# Minibinder variants against a Thermoprotei chorismate mutase

The target is chorismate mutase from Thermoprotei, or possibly one domain of it.

Target sequence: MSYLEELRNEIDVIDEELVRLIAKRLRIVREIARFKVENRIKLLDTQREFKVIEKVRKFSQELGVDPEYLETIFKIIMLICLKEEVRYVEERSSYRCCWEDG

Starting minibinder: EEELDFDEEVRDVEEYRRRQYRYFYRFERRLLRRASGSSGRIRRRIRRIPPEIMRVVSRIFDEIIEMLRRLARR

Predicted structure:
């Protein structure tokens, strides 16, 4: 096995963990969306998103990673999570008990 | 009256979209010279991410807003 192949295998392991963490984030935001709807809290929370980005930028700098790239990545992650929150709410509000054919 | 105001959520997300697009694009000023010897300054919009990714971002925002509008109509 070449050295390049060994490094690519290490990247594959990292990529799997990244996917698992994003999937876990999505599961948690579904629970957060449930809590928000039950408590009449808006789904979009820009103050929270600002705080997340502040933490990401600070941690990126500490790790020697360009904070603008990680900010961009996390803005996209949070957008996907917002979509999941809204989708979850729409699914739970779908009912057919009041329709003629139901 | 006890339900979330999804019309307000649509407006909030539309404003959020505008702010995020300002992040994904930034404006740079450039000094231009003309053949006449005069100079001027313009602003150019610089894309921070590839256009393929911007299309995905745009689609996700469209889907969020459409879902919120459906919720608002209930």
């Amino acid at each position: 096995m070449s050295y390049l192949e060994e490094l690519r295998n290490e990247i594959d392991v990292i990529d799997e963990e990244l996917v698992r963490l994003i999937a876990k984030r999505l599961r948690i935001v579904r629970e957060i969306a449930r809590f928000k709807v039950e408590n009449r809290i808006k789904l979009l929370d820009t103050q929270r998103e600002f705080k997340v980005i502040e933490k990401v930028r600070k941690f990126s700098q500490e790790l020697g990673v360009d904070p603008e790239y990680l900010e961009t990545i996390f803005k996209i992650i949070m957008l996907i999570c917002l979509k999941e929150e809204v989708r979850y709410v729409e699914e739970r509000s779908s009912y057919r008990c009041c329709w003629e054919d139901g | 009256e006890e339900e979330l105001d999804f019309d307000e959520e649509v407006r909030d997300v539309e404003e959020y979209r505008r702010r995020q697009y300002r992040y994904f694009y930034r404006f740079e000023r450039r000094l231009l010279r003309r053949a006449s010897g005069s100079s001027g300054r313009i602003r150019r919009r610089i894309r921070r991410i590839p256009p393929e990714i911007m299309r995905v971002v745009s689609r996700i925002f469209d889907e969020i807003i459409e879902m919120l509008r459906r919720l608002a109509r209930r």

Every structure and outcome here came from prediction, and no binding was measured.

## The two binder helices and their ends

The first variant combined Tyr23Trp in binder helix 1 with Ile64Ala in helix 2, and it ranked lower than the starting design, which remained the parent. Tryptophan still lay against the target's Glu71, Thr72 and Lys75 but lost the tyrosine's hydrogen bonds to Thr72 and the Glu68 backbone. Alanine reached the target's Lys83 but no longer Leu79 or Leu82. Either loss could have mattered.

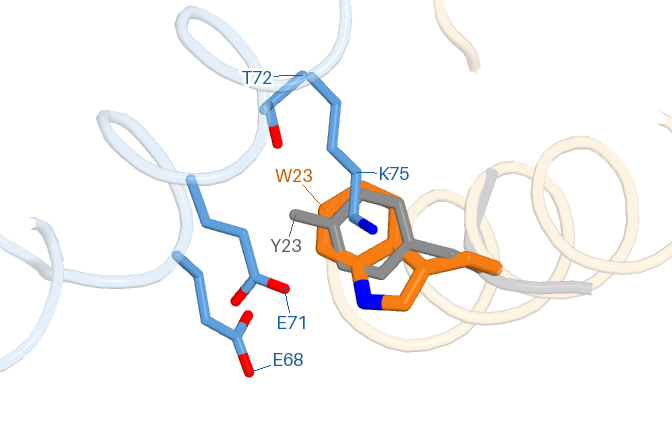
Tyr23Trp beside target Glu68, Glu71, Thr72 and Lys75, with the old side chain gray, the new one orange and target residues blue. Each close-up shows one of several predicted models, with close polar atoms joined by dashes; only those that persist from model to model count as bonds in the text.

Glu2Asp with Arg70His left the ranking about where it was, and neither was kept. In the binder's N-terminal loop, Asp2 turned a glancing contact with the target's Arg40 into a backbone hydrogen bond. His70 rested against the target's Glu90 without the arginine's salt bridge. Either both changes were minor or they offset each other.

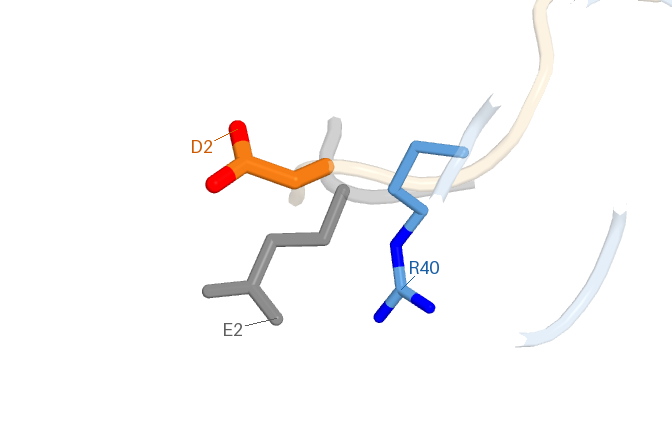
Glu2Asp next to target Arg40.

Next came Phe6His and Leu71Ala, which ranked lower. Binder position 6 only grazed the target with either ring. Leu71, however, had sat against the target's Val89 and Glu90, whereas alanine just brushed Val89 and Ser93. Lost packing near the end of helix 2 seemed the likelier cause.

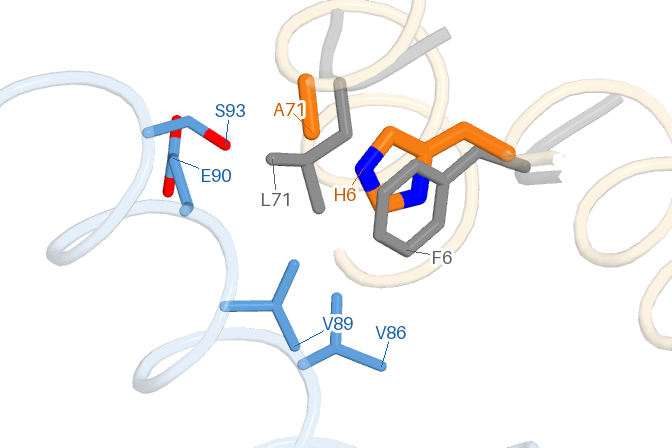
Leu71Ala and Phe6His with target Val86, Val89, Glu90 and Ser93.

The variant carrying Arg30Tyr and Arg74Gln ranked higher and became the parent. Arg30 had made no persistent contact, but tyrosine hydrogen-bonded to the target's Asp66 and lay against both Asp66 and Glu68. A fairly rigid ring with a polar tip may suit this acidic edge better than a flexible arginine. At the binder's C-terminus, Gln74 replaced a faint contact with a hydrogen bond to the target's Ser93, so the gain could have come from either site.

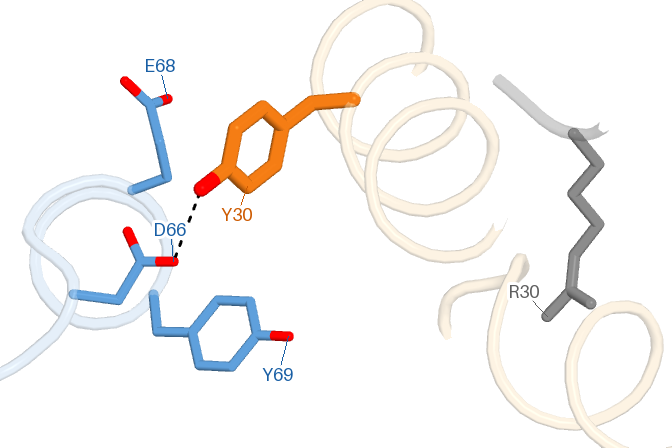
Arg30Tyr near target Asp66, Glu68 and Tyr69, with the old binder superimposed on the new pose.

## Along helix 1 and the N-terminal loop

Leu4Ile together with Tyr23His ranked level with the parent and was not carried forward. Isoleucine met the target's Val37 and Arg40 just as leucine had. Histidine gave up the hydrogen bonds to the target backbone and some packing against Thr72, but kept a hydrogen bond to that threonine. A smaller polar ring could apparently do part of the tyrosine's job.

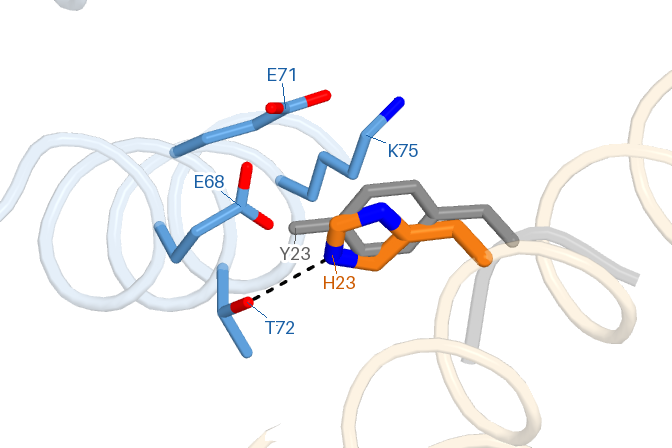
Tyr23His among target Glu68, Glu71, Thr72 and Lys75.

Pairing Glu8Asp with Tyr16Lys made little difference to the ranking, and the parent stood. The shorter Asp8 preserved the salt bridge to the target's Lys42, though not the packing. Lys16 exchanged the tyrosine's hydrogen bond to the target's Glu49 for a salt bridge, and laid its aliphatic stem against Leu44 and Leu82. Both residues offer a nonpolar body with a polar tip, which may explain the tolerance.

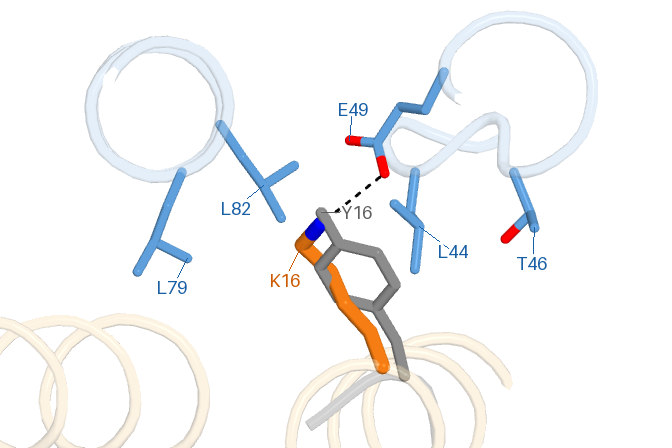
Tyr16Lys with target Leu44, Thr46, Glu49, Leu79 and Leu82.

With Tyr30Leu and Arg34Lys, the design ranked lower. Lysine maintained the arginine's salt bridge to the target's Asp66. Leucine, which has no hydroxyl, touched only Glu68 and lost both the hydrogen bond and the packing at Asp66, while the binder's Phe27 slipped off Glu68. This pointed to position 30, although the mutations were not separated.

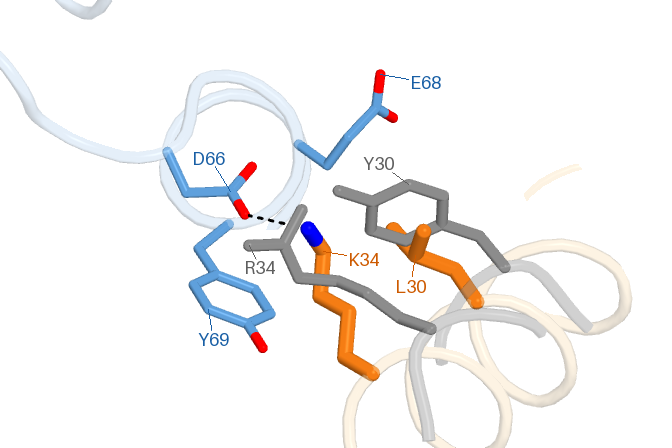
Tyr30Leu and Arg34Lys facing target Asp66, Glu68 and Tyr69.

Glu2Met and Tyr23Leu together ranked far lower. Methionine, like glutamate, only skimmed the target's Arg40. Leu23 lost all of the tyrosine's hydrogen bonds and retained just a slight contact with the target's Lys75. Further along the helix, the binder's Phe27 left target Thr72, and Tyr30 lost its hydrogen bond to target Asp66. Tyr23 therefore seemed to help seat this whole stretch, in a way that hydrophobicity alone could not.

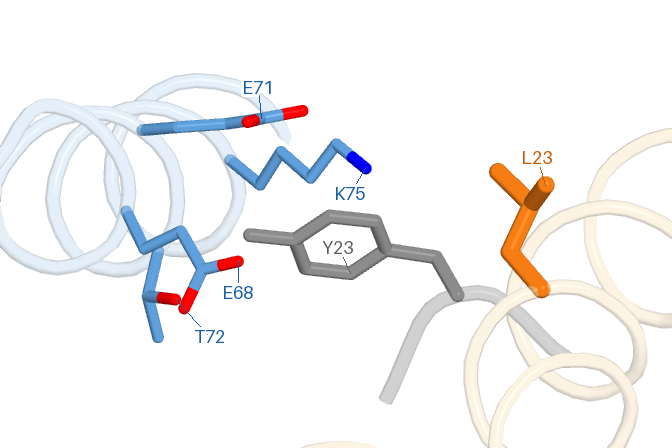
Tyr23Leu opposite target Glu68, Glu71, Thr72 and Lys75.

## Helix 2 and the charged contacts of helix 1

Val57Thr plus Ile60Val ranked about the same as the parent, which was retained. Thr57 still met the target's Leu79, and Val60 still met Leu79 and Lys83. Both replacements are beta-branched like the originals, and that similar shape probably let the site absorb an added hydroxyl and a slightly smaller side chain.

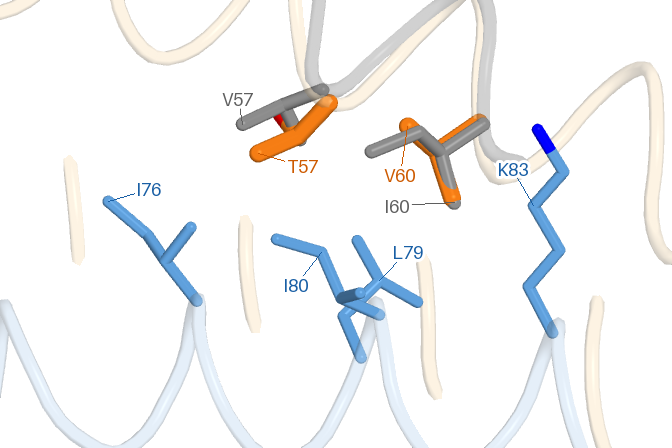
Ile60Val and Val57Thr beside target Ile76, Leu79, Ile80 and Lys83.

The ranking also held steady for Asp12Gly with Arg34Lys, and the parent was unchanged. Glycine removed a salt bridge to the target's Lys42, and the binder's Glu8 lost its own bridge to that lysine, suggesting that these ion pairs contributed little. Lys34 again paired with the target's Asp66. Its apparent harmlessness here made Tyr30Leu the more probable cause of the earlier drop.

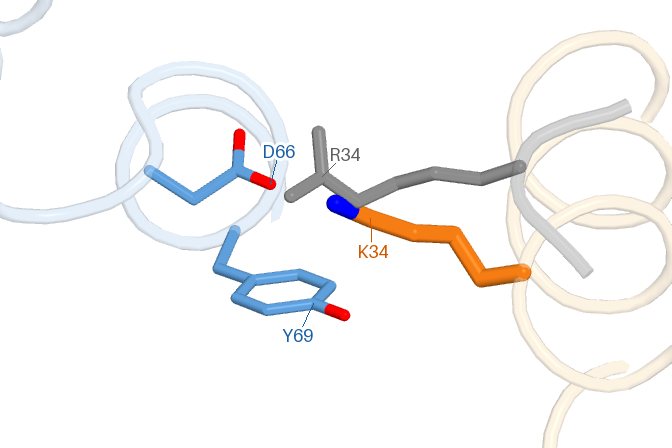
Arg34Lys with target Asp66 and Tyr69.

A variant with Glu9Tyr and Phe27Gln ranked much lower. Tyr9 left the target's Lys42 but lay against Leu43 and Leu44 and hydrogen-bonded to their backbone. Phe27 had covered the target's Glu68, Tyr69 and Thr72, and glutamine offered only a hydrogen bond to Thr72. Losing that broad aromatic contact was a plausible cause, but the binder's Leu4, Glu8 and Val13 also shed contacts, so the bulky Tyr9 may have unsettled its own neighborhood.

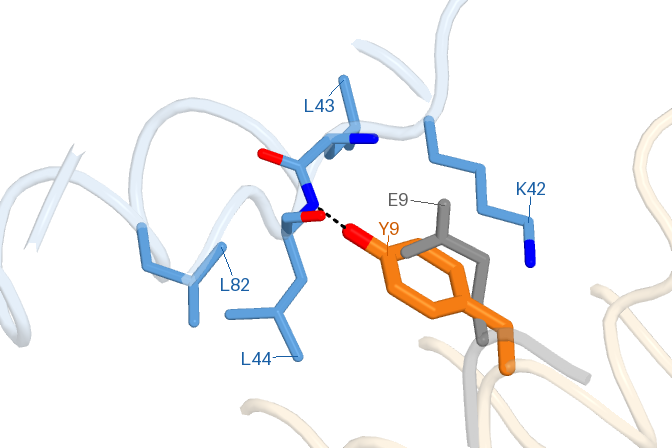
Glu9Tyr alongside target Lys42, Leu43, Leu44 and Leu82.

## The middle of helix 1 and its flanks

Tyr23Arg, made with Arg34Met, ranked far below the parent. Arg23 formed salt bridges with the target's Glu68 and Glu71, but it lost the hydrogen bonds and packing at Thr72 and brought its positive charge close to the target's Arg57. Uncharged Met34 could not sustain the salt bridge to the target's Asp66. Whichever mutation dominated, the new ion pairs did not make up for the losses.

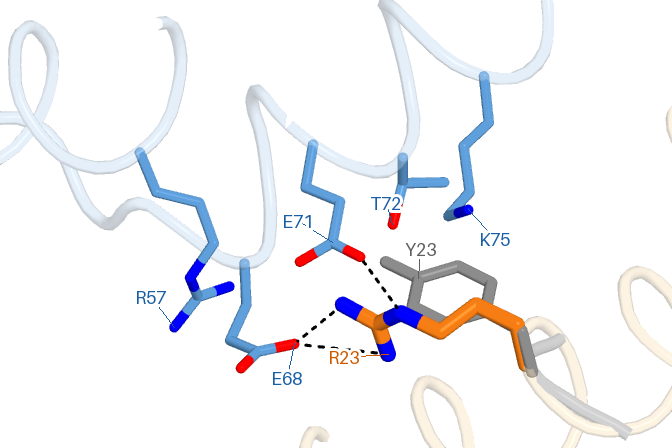
Tyr23Arg amid target Arg57, Glu68, Glu71, Thr72 and Lys75.

Combining Tyr23Trp with Phe61Met gave a design that ranked lower. Methionine preserved the contact with the target's Leu79. Tryptophan kept the tyrosine's packing partners and hydrogen-bonded to the target's Glu71, but made no such bond to Thr72 or the Glu68 backbone. Since both Trp23 variants fell, the larger ring probably could not place its donor where the tyrosine's hydroxyl had been.

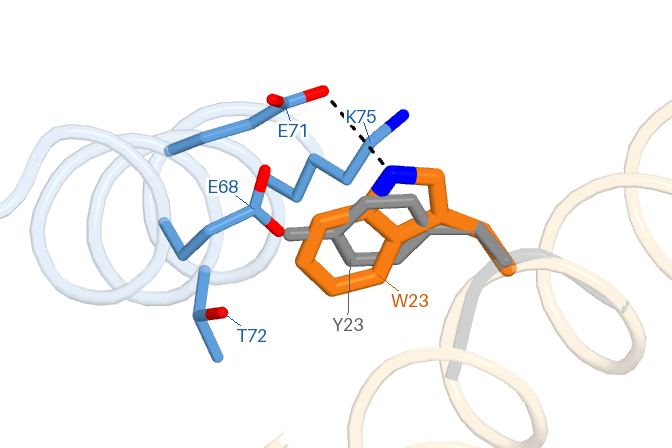
Tyr23Trp against target Glu68, Glu71, Thr72 and Lys75.

Glu8Asp and Phe27Lys ranked far lower. The prediction could not place this binder reliably, so its contacts could not be interpreted. Glu8Asp had been tolerated earlier, which cast suspicion on Phe27Lys. A flexible, charged chain was presumably a poor substitute for the ring that had lain across the target's Glu68, Tyr69 and Thr72.

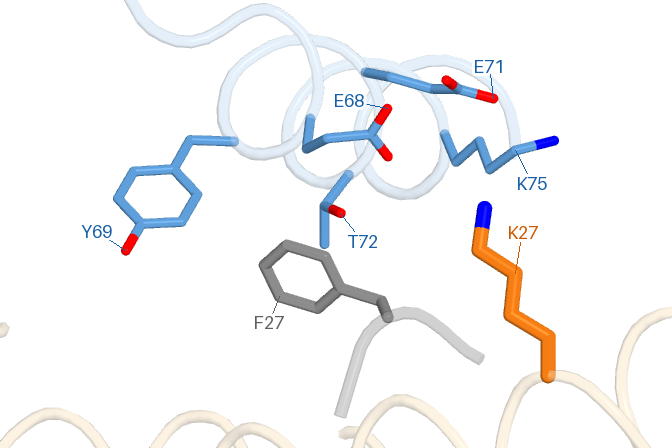
Phe27Lys near target Glu68, Tyr69, Glu71, Thr72 and Lys75, with the variant superimposed on the parent's pose.

The variant with Glu3Gly and Gln20Phe ranked higher and took over as the parent. Glu3 had scarcely reached the target's Arg40, and glycine made no lasting contact. Gln20 had hydrogen-bonded to the target's Lys75, whereas phenylalanine lay against that lysine and extended to Leu79. A lysine's long stem is itself a nonpolar surface, so covering it and the nearby leucine was the more evident explanation, though added loop flexibility from glycine could not be excluded.

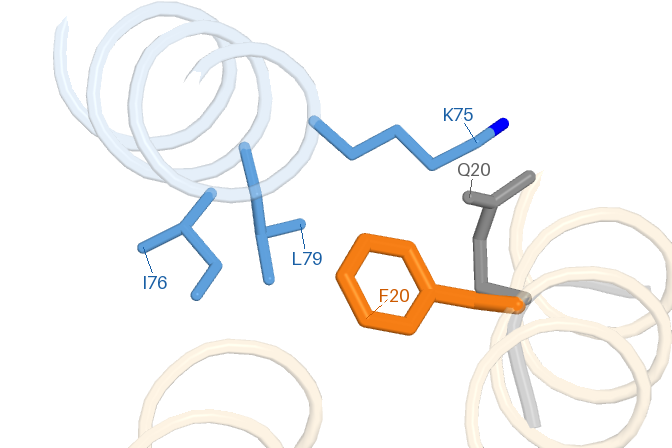
Gln20Phe with target Lys75, Ile76 and Leu79.

Against this parent, Glu2Ser with Tyr23His ranked lower. Ser2 lost the backbone hydrogen bond that Glu2 now made to the target's Arg40. His23 again hydrogen-bonded to the target's Thr72 but lacked the tyrosine's packing there and its bond to the backbone. Because histidine had been tolerated before, the drop could have reflected Ser2 or the changed surroundings, including the binder's new Phe20.

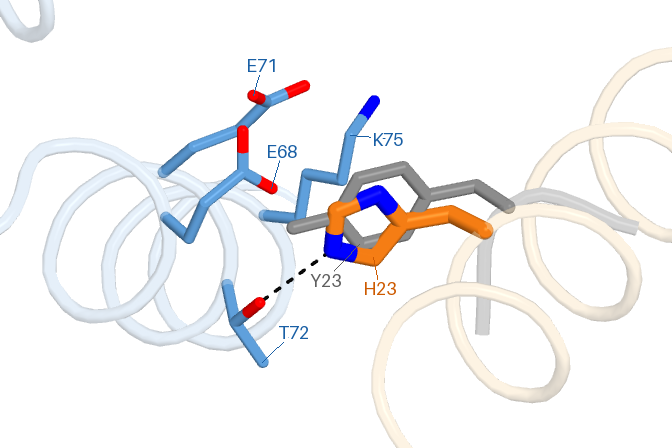
Tyr23His next to target Glu68, Glu71, Thr72 and Lys75.

Glu1Asn and Phe6Tyr produced no real shift in rank and were not adopted. Neither residue at binder position 1 held on to the target. Tyr6 sat more loosely against the target's Val89 than phenylalanine had, and the binder's Glu2 lost its hydrogen bond to target Arg40. These peripheral contacts appeared to count for little.

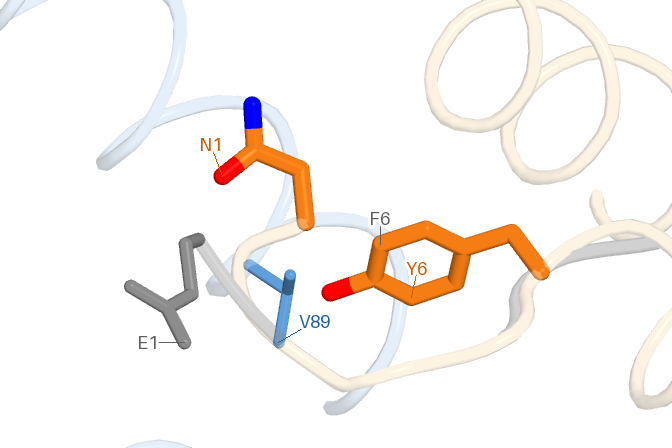
Phe6Tyr and Glu1Asn, shown with target Val89.

Phe27Leu with Leu71Pro ranked much lower than the parent. Leu27 still met the target's Thr72 but lost Tyr69. Pro71 gave up the contacts with the target's Val89 and Glu90, and proline, lacking a backbone NH, may also have distorted the end of helix 2. The binder's Glu2 and Leu4 came away from the target's Arg40 as well. Both mutated positions had featured in earlier drops, so neither could be singled out.

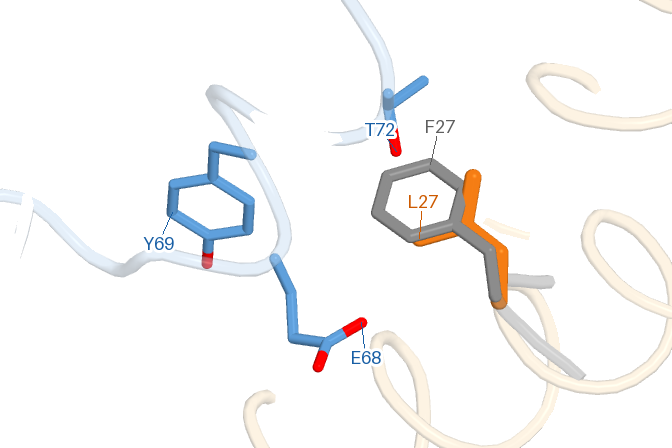
Phe27Leu beside target Glu68, Tyr69 and Thr72.

## The whole interface

The best design carried Glu3Gly, Gln20Phe, Arg30Tyr and Arg74Gln. It ranked far higher than the start, and its interface was predicted with confidence.

Final sequence: EEGLDFDEEVRDVEEYRRRFYRYFYRFERYLLRRASGSSGRIRRRIRRIPPEIMRVVSRIFDEIIEMLRRLARQ

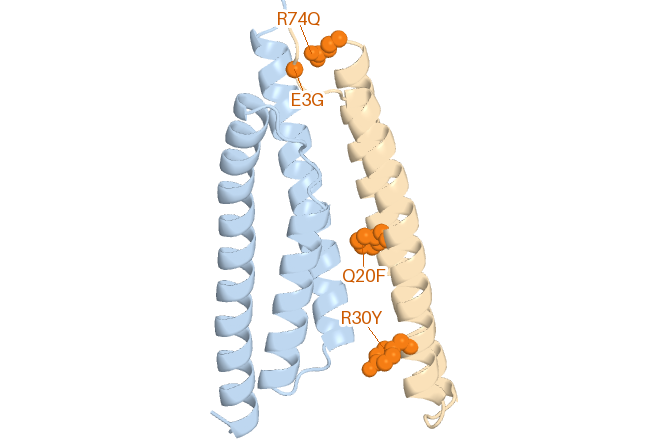
The final complex, with the target pale blue, the binder pale orange and the side chains that differ from the start as orange spheres.

Although mutations always came in pairs, the predictions favored a row of aromatic residues along binder helix 1. Phe20 covered the target's Lys75 and Leu79, Tyr23 packed against and hydrogen-bonded to target Thr72, Phe27 lay over target Tyr69 and Thr72, and Tyr30 supplied a ring and a hydrogen bond at target Asp66. On helix 2, they favored keeping substantial aliphatic side chains, with Ile64 against the target's Leu82 and Lys83 and Leu71 against its Val89 and Glu90. A polar Gln74 facing target Ser93 may also have helped.

The predictions allowed more freedom at the binder's N-terminus and in the acidic residues facing target Lys42. They also accepted lysine at binder positions 16 and 34 and conservative swaps at 57 and 60. The changes to avoid, on this computed evidence, were replacing Phe27 or Tyr30 with nonaromatic residues, putting leucine, arginine or tryptophan at 23 (histidine was borderline), shortening Ile64 or Leu71 to alanine, and introducing proline at 71.